The target is an HTH (helix-turn-helix) domain-containing protein from Micrococcales, or possibly one domain of it: MPKGLIEETLTAISGVVRDADSAVSATEVATTLELSRVTVRRYLEHLVKTKQAVKQPRYGTPGRPEYEYRWV

The starting binder is a 124-residue nanobody, numbered sequentially rather than by an antibody scheme: QVQLQESGGGLEQAGDSLRLSCAASGLPVISYASGWFRQAPGKEREFVAYIIGITGSTYYTNSVKGRFTISRDNAKNTVYLQMNSLKPEDTAVYYCARAILARGLLREEGYNYWGQGTQVTVSS

A model of the two together, with the target as the first chain:
Amino acid sequence: MPKGLIEETLTAISGVVRDADSAVSATEVATTLELSRVTVRRYLEHLVKTKQAVKQPRYGTPGRPEYEYRWV
Amino acid sequence: QVQLQESGGGLEQAGDSLRLSCAASGLPVISYASGWFRQAPGKEREFVAYIIGITGSTYYTNSVKGRFTISRDNAKNTVYLQMNSLKPEDTAVYYCARAILARGLLREEGYNYWGQGTQVTVSS
């Protein structure tokens, strides 16, 4: 179990990323799970660090660019 | 493989209570929003309630507020609908569903997995 992360929350966030049909943003995951975006980003970055997900810039939407995450 | 199965439907009298269960195999309910819908004869399937697996946050259609309670048990991968003070207009086939992303949880199109339904009939 990674430091500062909760197993249930990691399971929930991993499930959203794994089961989504396309790459997801931290905002979409946070909205779905009703968690803060800051919390969700911490877990998503952990998944990237452990090579369970990849992140890439998301383009083509209005406003500030954000990352999207896809399960490997 | 994800499979959803409703149980607990039946014939009740107005004013009675009934508890529906939705058991699932496969992905844990904690990762999903879970919903109940119902379809009365000749009508479209309509939203009843949803619950967010990790937080337990709930939302209900107006006609069932105060009478129905949605809940879940993440360890048993099961979602429940407690229906109190039943009315004849609650007569319908009740379906449970799960959504991967929260994109329109009040609409059936927002849900990815569906059970087969269980009949609830309320006579006056």

The site on the target spans helical residues E8, T11, A12, G15, V16, R18, D19, E28, T31, T32 and L33, and loop residues A20, D21, V24, E34 and L35. It mixes nonpolar side chains with several acidic ones. All structures and outcomes here are computed predictions, with no measured affinity behind them.

## Position 54 in CDR2

I54L far outperforms the starting design in silico. The start has no reliable placement on the target, whereas the mutant docks with L54 against the target's E8, A12, L33 and L35. Leucine branches farther from the backbone than isoleucine, a shape that probably suits this largely nonpolar patch. The mutant becomes the running best.

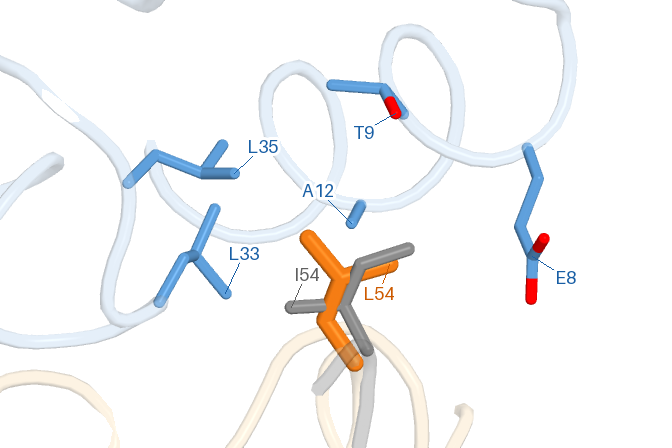
I54L beside the target's E8, A12, L33 and L35, with the old side chain gray, the new one orange and target residues blue. Dashes in these pictures mark polar contacts in a single prediction; the discussion ignores those that don't recur across predictions.

## Position 102 in CDR3

A102S underperforms the running best in silico. Both side chains rest on the target's T31 and T32, and the backbone hydrogen bond to T32 survives, so the contacts do not explain the drop. Alanine stays.

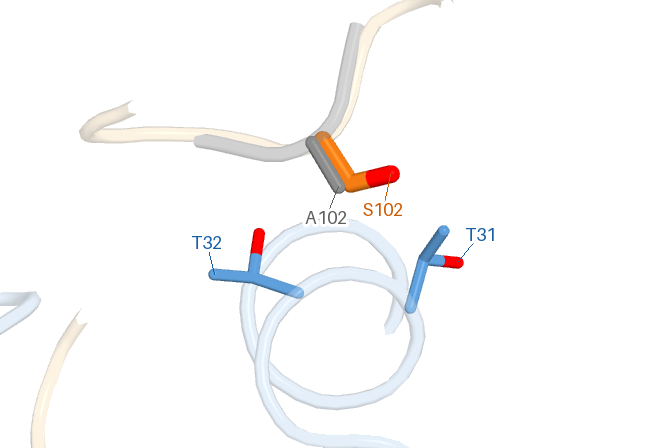
A102S with the target's T31 and T32.

## Positions 54 and 100

L54R+I100G underperforms by a wide margin in silico, and the model can no longer place the binder with confidence. Arginine brings a charge to L54's nonpolar patch, while glycine removes the CDR3 side chain that lay against the target's D19 and A20. Either could be responsible, and neither is kept.

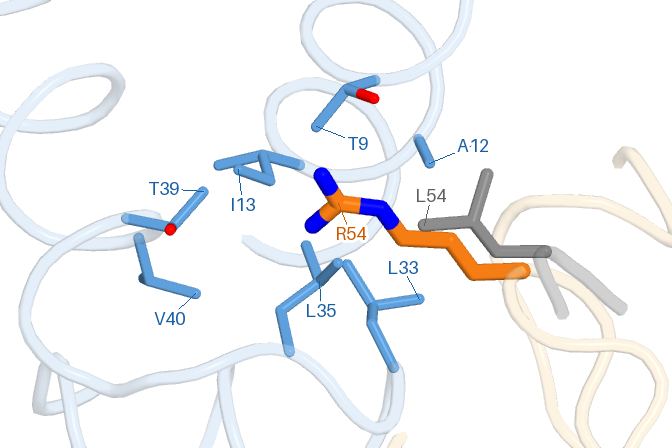
L54R laid onto the earlier pose, near the target's A12, L33 and L35.

## Positions 28 and 100

In silico, P28T+I100L outperforms the running best. In CDR1, P28 had no lasting contact, and T28 only grazes the target's R18. L100 keeps isoleucine's contact with the target's D19 but gives up A20. These small shifts offer no clear reason for the gain, and the pair carries forward together.

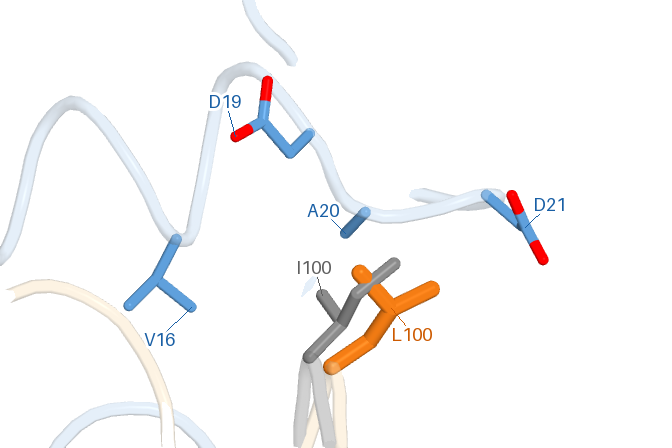
I100L with the target's V16, D19, A20 and D21.

## Positions 32 and 52

Y32V+I52R outperforms in silico and takes over as the running best. In CDR1, Y32 touched and hydrogen-bonded to the target's D19, while V32 has no consistent partner. In CDR2, I52 leaned on the target's L33 and E34. R52 keeps the E34 contact and hydrogen-bonds to the backbone of the target's T31 and T32, and the binder's T55 also settles against E34.

Backbone carbonyls near the end of a helix make good partners for arginine. That may outweigh the lost tyrosine bond, though this mutant cannot separate the two replacements.

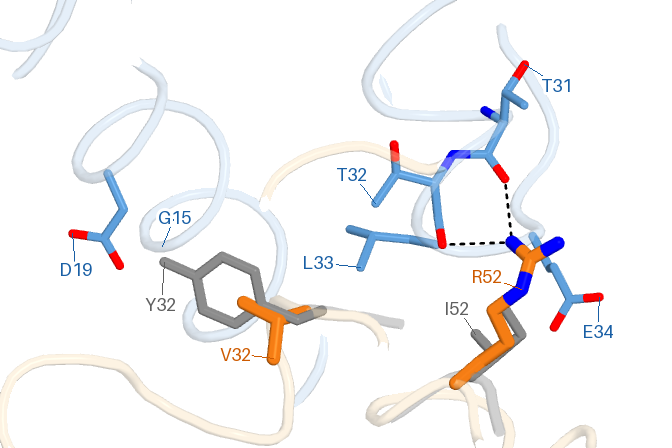
I52R and Y32V with the target's D19, T31, T32 and E34.

## Positions 54 and 101

With L54N+L101A, the design heavily underperforms in silico and has no dependable pose. Asparagine is close to leucine in size, but brings a polar amide to the target's A12, L33 and L35. Alanine shortens the CDR3 side chain that covered the target's V24. Both plausibly cost hydrophobic contact, and both are discarded.

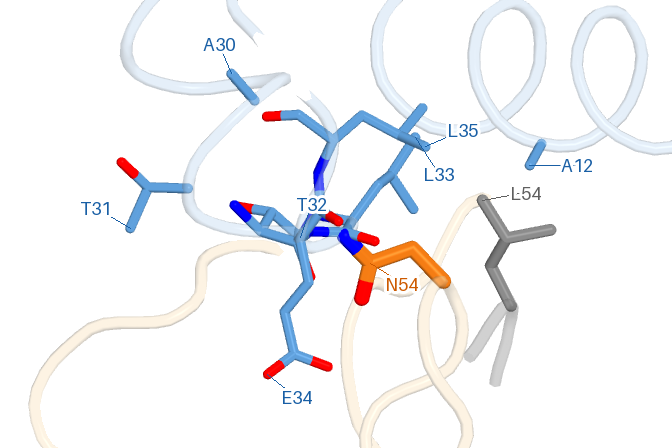
L54N laid onto the earlier pose, near the target's A12, L33 and L35.

## Position 52

R52K greatly underperforms in silico, leaving the binder's placement uncertain. Lysine keeps the positive charge, so charge alone seems insufficient. Arginine's flat guanidinium group can donate hydrogen bonds in several directions, which probably lets it bridge the backbone of the target's T31 and T32. R52 remains.

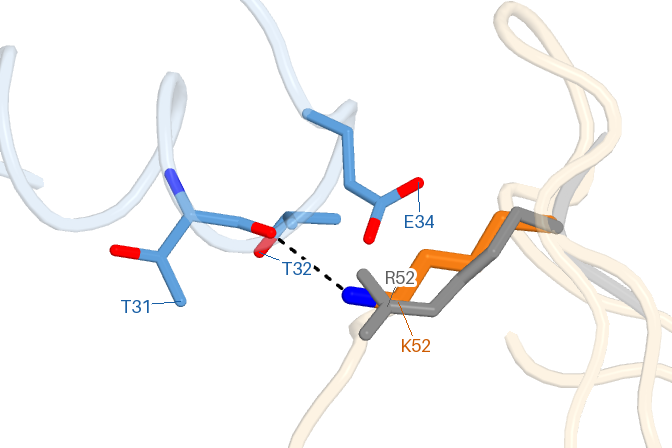
R52K with the target's T31, T32 and E34.

## Positions 55 and 57

The CDR2 pair T55V+S57Y severely underperforms in silico, with no trustworthy pose. In the running best, both T55 and S57 hydrogen-bond to the target's E34. Valine mimics threonine's shape without its hydroxyl, and tyrosine holds its hydroxyl much farther out. Losing the grip on E34 is a likely cause, though the share of each replacement is unknown. The pair is dropped.

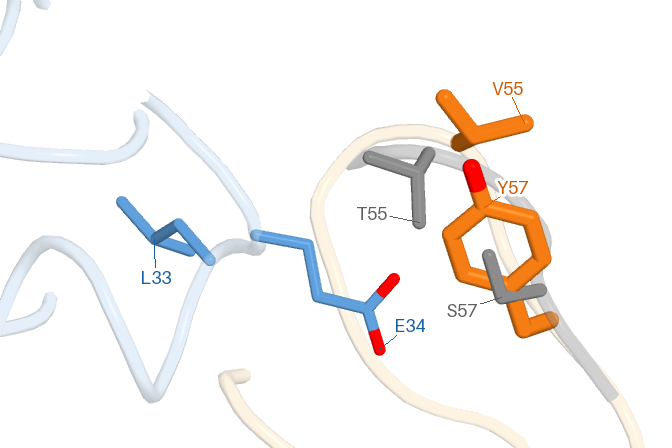
T55V and S57Y with the target's L33 and E34.

## Positions 27 and 54

L27Y+L54S is set aside after underperforming badly in silico. L27, in CDR1, lay against the target's D19 and L54 covered its nonpolar patch, but the mutant has no convincing docked position. A small polar serine could leave that patch uncovered, and tyrosine could be awkward beside D19. The effects cannot be separated.

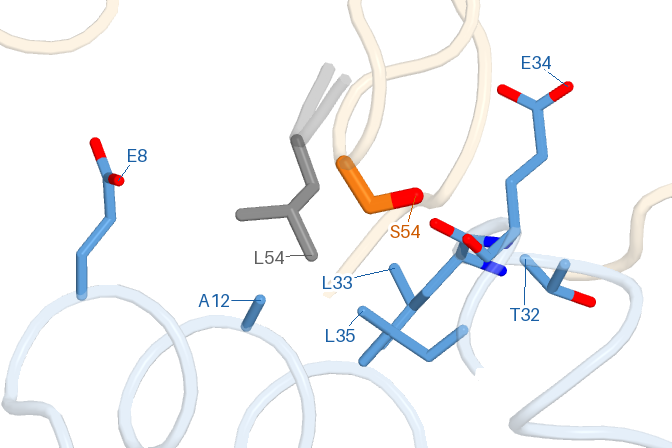
L54S laid onto the earlier pose, near the target's E8, A12, L33 and L35.

## Position 27

On its own, L27K sharply underperforms in silico. Lysine might look like a natural partner for the target's acidic D19, yet the pose becomes unreliable. Leucine may supply a nonpolar fit or support the shape of CDR1 in a way lysine cannot. L27 is retained.

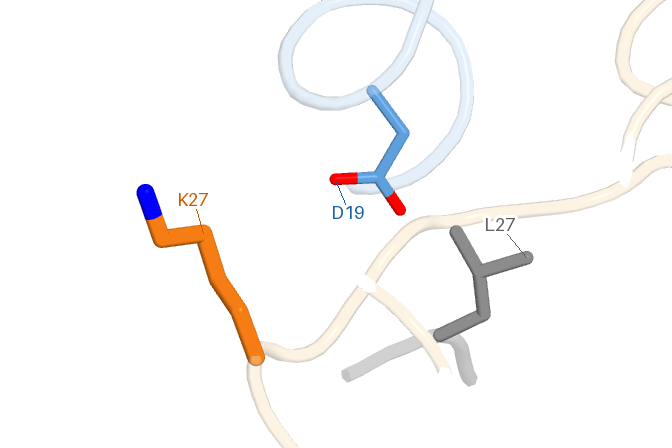
L27K laid onto the earlier pose, near the target's D19.

## Position 33 in CDR1

A33V outperforms the running best in silico. Alanine made no persistent contact, and valine just brushes the target's T32. The larger side chain may fill a little space or steady the loop, though so light a contact is thin evidence. V33 joins the running best.

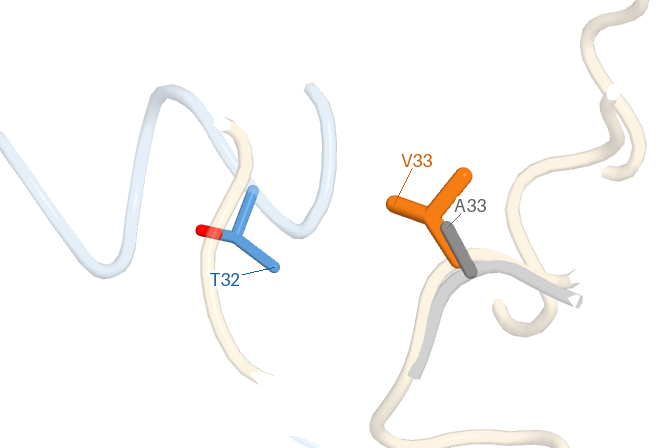
A33V with the target's T32.

## Positions 57 and 101

In silico, S57M+L101A underperforms by a long way, and no clear pose emerges. Methionine lacks the hydroxyl that S57 offered the target's E34, and alanine retreats from the target's V24. This echoes earlier losses involving these positions, but neither replacement is tested alone. Both are left behind.

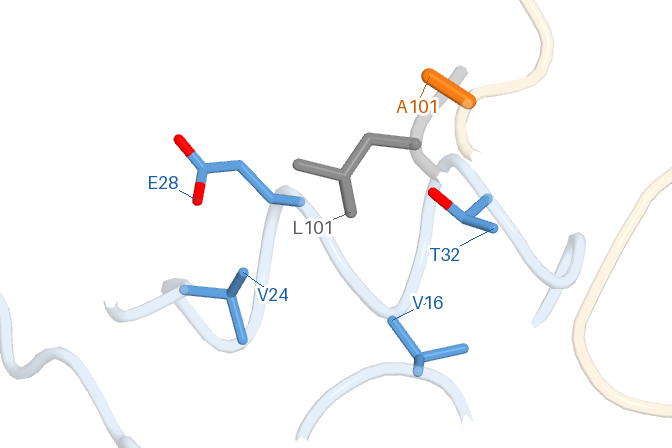
L101A with the target's V16, V24, E28 and T32.

## Position 31 in CDR1

S31T underperforms in silico. Threonine still sits against the target's A12 and G15, but serine's hydrogen bond to the A12 backbone disappears, as does the contact between the binder's I30 and A12. The extra methyl group may crowd this close approach to the helix, so serine stays.

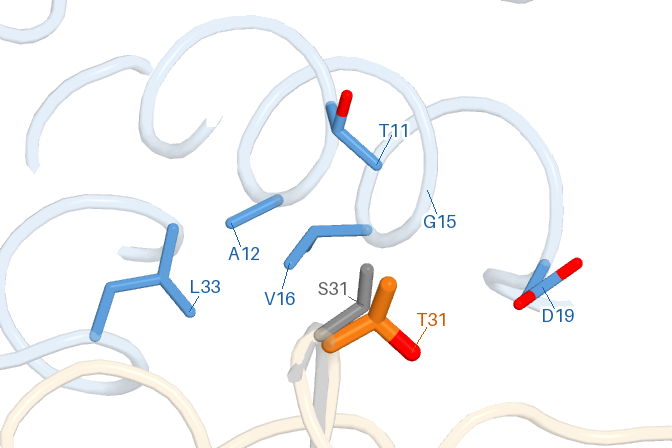
S31T with the target's T11, A12, G15 and V16.

## Position 30 in CDR1

I30V performs about level with the running best in silico. Valine reaches the target's E8 and A12 just as isoleucine does, suggesting that the extra carbon adds little. The running best keeps I30.

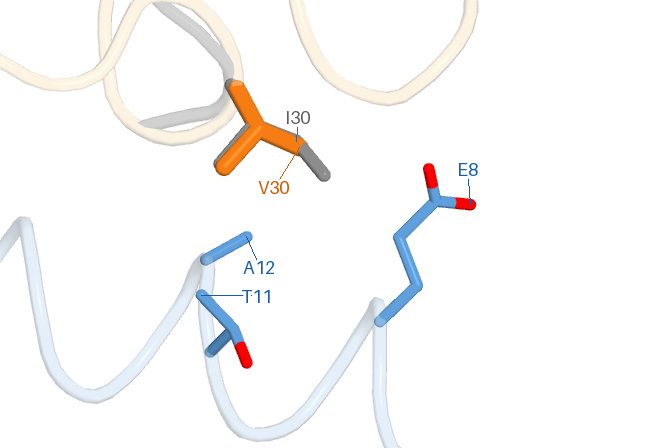
I30V with the target's E8, T11 and A12.

## An aromatic side chain at 54

L54W underperforms steeply in silico, though it still docks. Tryptophan keeps leucine's partners and also reaches the target's T9, while R52 gains a salt bridge to the target's E34. However, the binder's I30 loses the target's E8 and A12, and its S31 no longer rests on A12. The large ring seems to gain its place at the expense of CDR1, and L54 is kept.

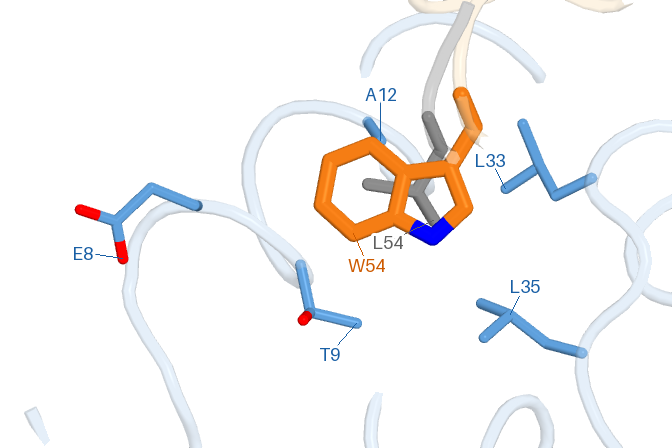
L54W with the target's E8, T9, A12, L33 and L35.

## Position 101

L101I roughly matches the running best in silico. Isoleucine preserves the contact with the target's V24 and also touches E28, with no evident benefit. Either branched hydrophobic side chain appears to fit, and leucine remains.

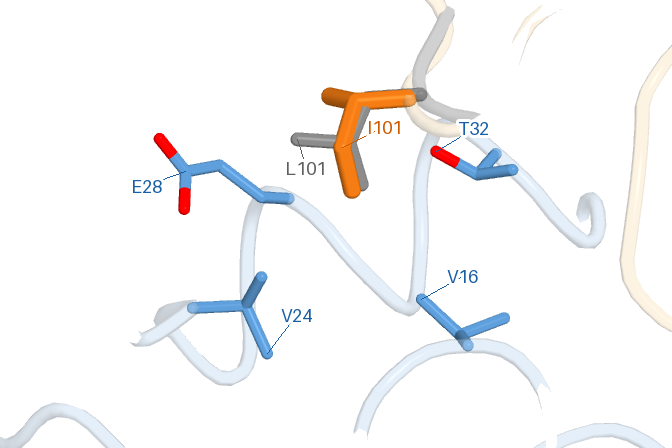
L101I with the target's V16, V24, E28 and T32.

## Proline at 33

V33P strongly underperforms in silico. Proline sits more fully against the target's T32. The binder's T28 also gains contact with the target's R18 and a backbone hydrogen bond to D19, and L54 forms a backbone hydrogen bond with the target's L33. Yet the binder's I30 loses E8, and its S31 loses both its hydrogen bond and its packing at A12. Proline's rigid backbone may shift CDR1 along the helix, so V33 stays.

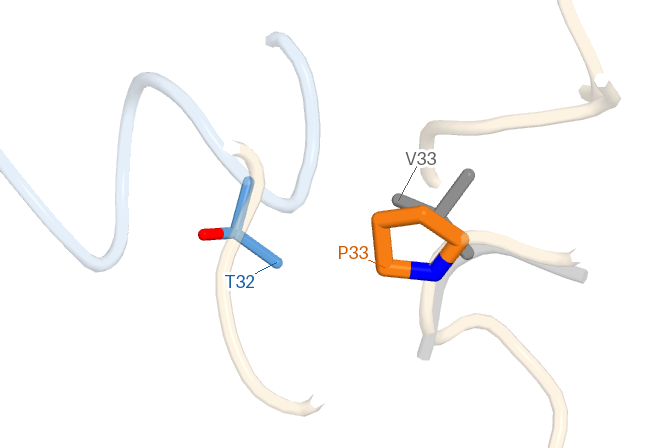
V33P with the target's T32.

## What this target wants

The best design overall carries P28T+Y32V+A33V+I52R+I54L+I100L. It far outperforms the start in silico and has a confidently predicted interface.

Its sequence is: QVQLQESGGGLEQAGDSLRLSCAASGLTVISVVSGWFRQAPGKEREFVAYIRGLTGSTYYTNSVKGRFTISRDNAKNTVYLQMNSLKPEDTAVYYCARALLARGLLREEGYNYWGQGTQVTVSS

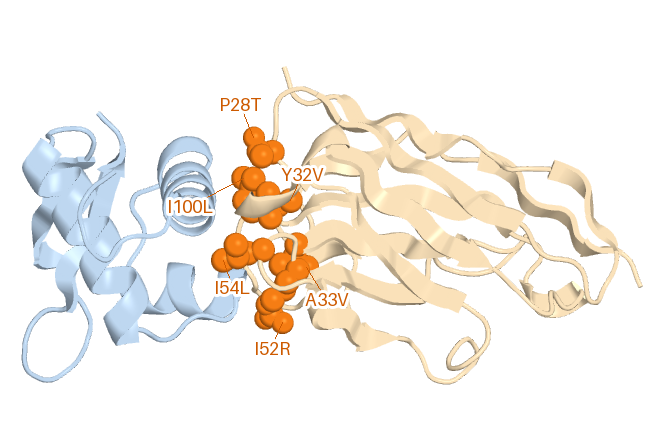
The final complex, with the target pale blue, the binder pale orange and side chains that differ from the start as orange spheres.

In CDR2, the predictions favor leucine at 54, on the target's E8, A12, L33 and L35, over isoleucine or bulky tryptophan. Polar residues there also fare poorly, though only in paired replacements. Position 52 favors arginine, which reaches the backbone of the target's T31 and T32. Small hydroxyl side chains at 55 and 57 appear to suit the target's E34.

In CDR1, the predictions favor leucine at 27 beside the target's D19, isoleucine or valine at 30, a compact serine at 31 against the target's A12, and valine at 33. In CDR3, the modelled interface uses L100 on the target's D19, leucine or isoleucine at 101 on V24, and A102 on T31 and T32. The binder's R103, never varied, forms a salt bridge with the target's E28.

The predictions argue against lysine at 27 or 52 despite the acidic surroundings, serine at 102, and added bulk or rigidity that disturbs how the binder's I30 and S31 meet the target's helix.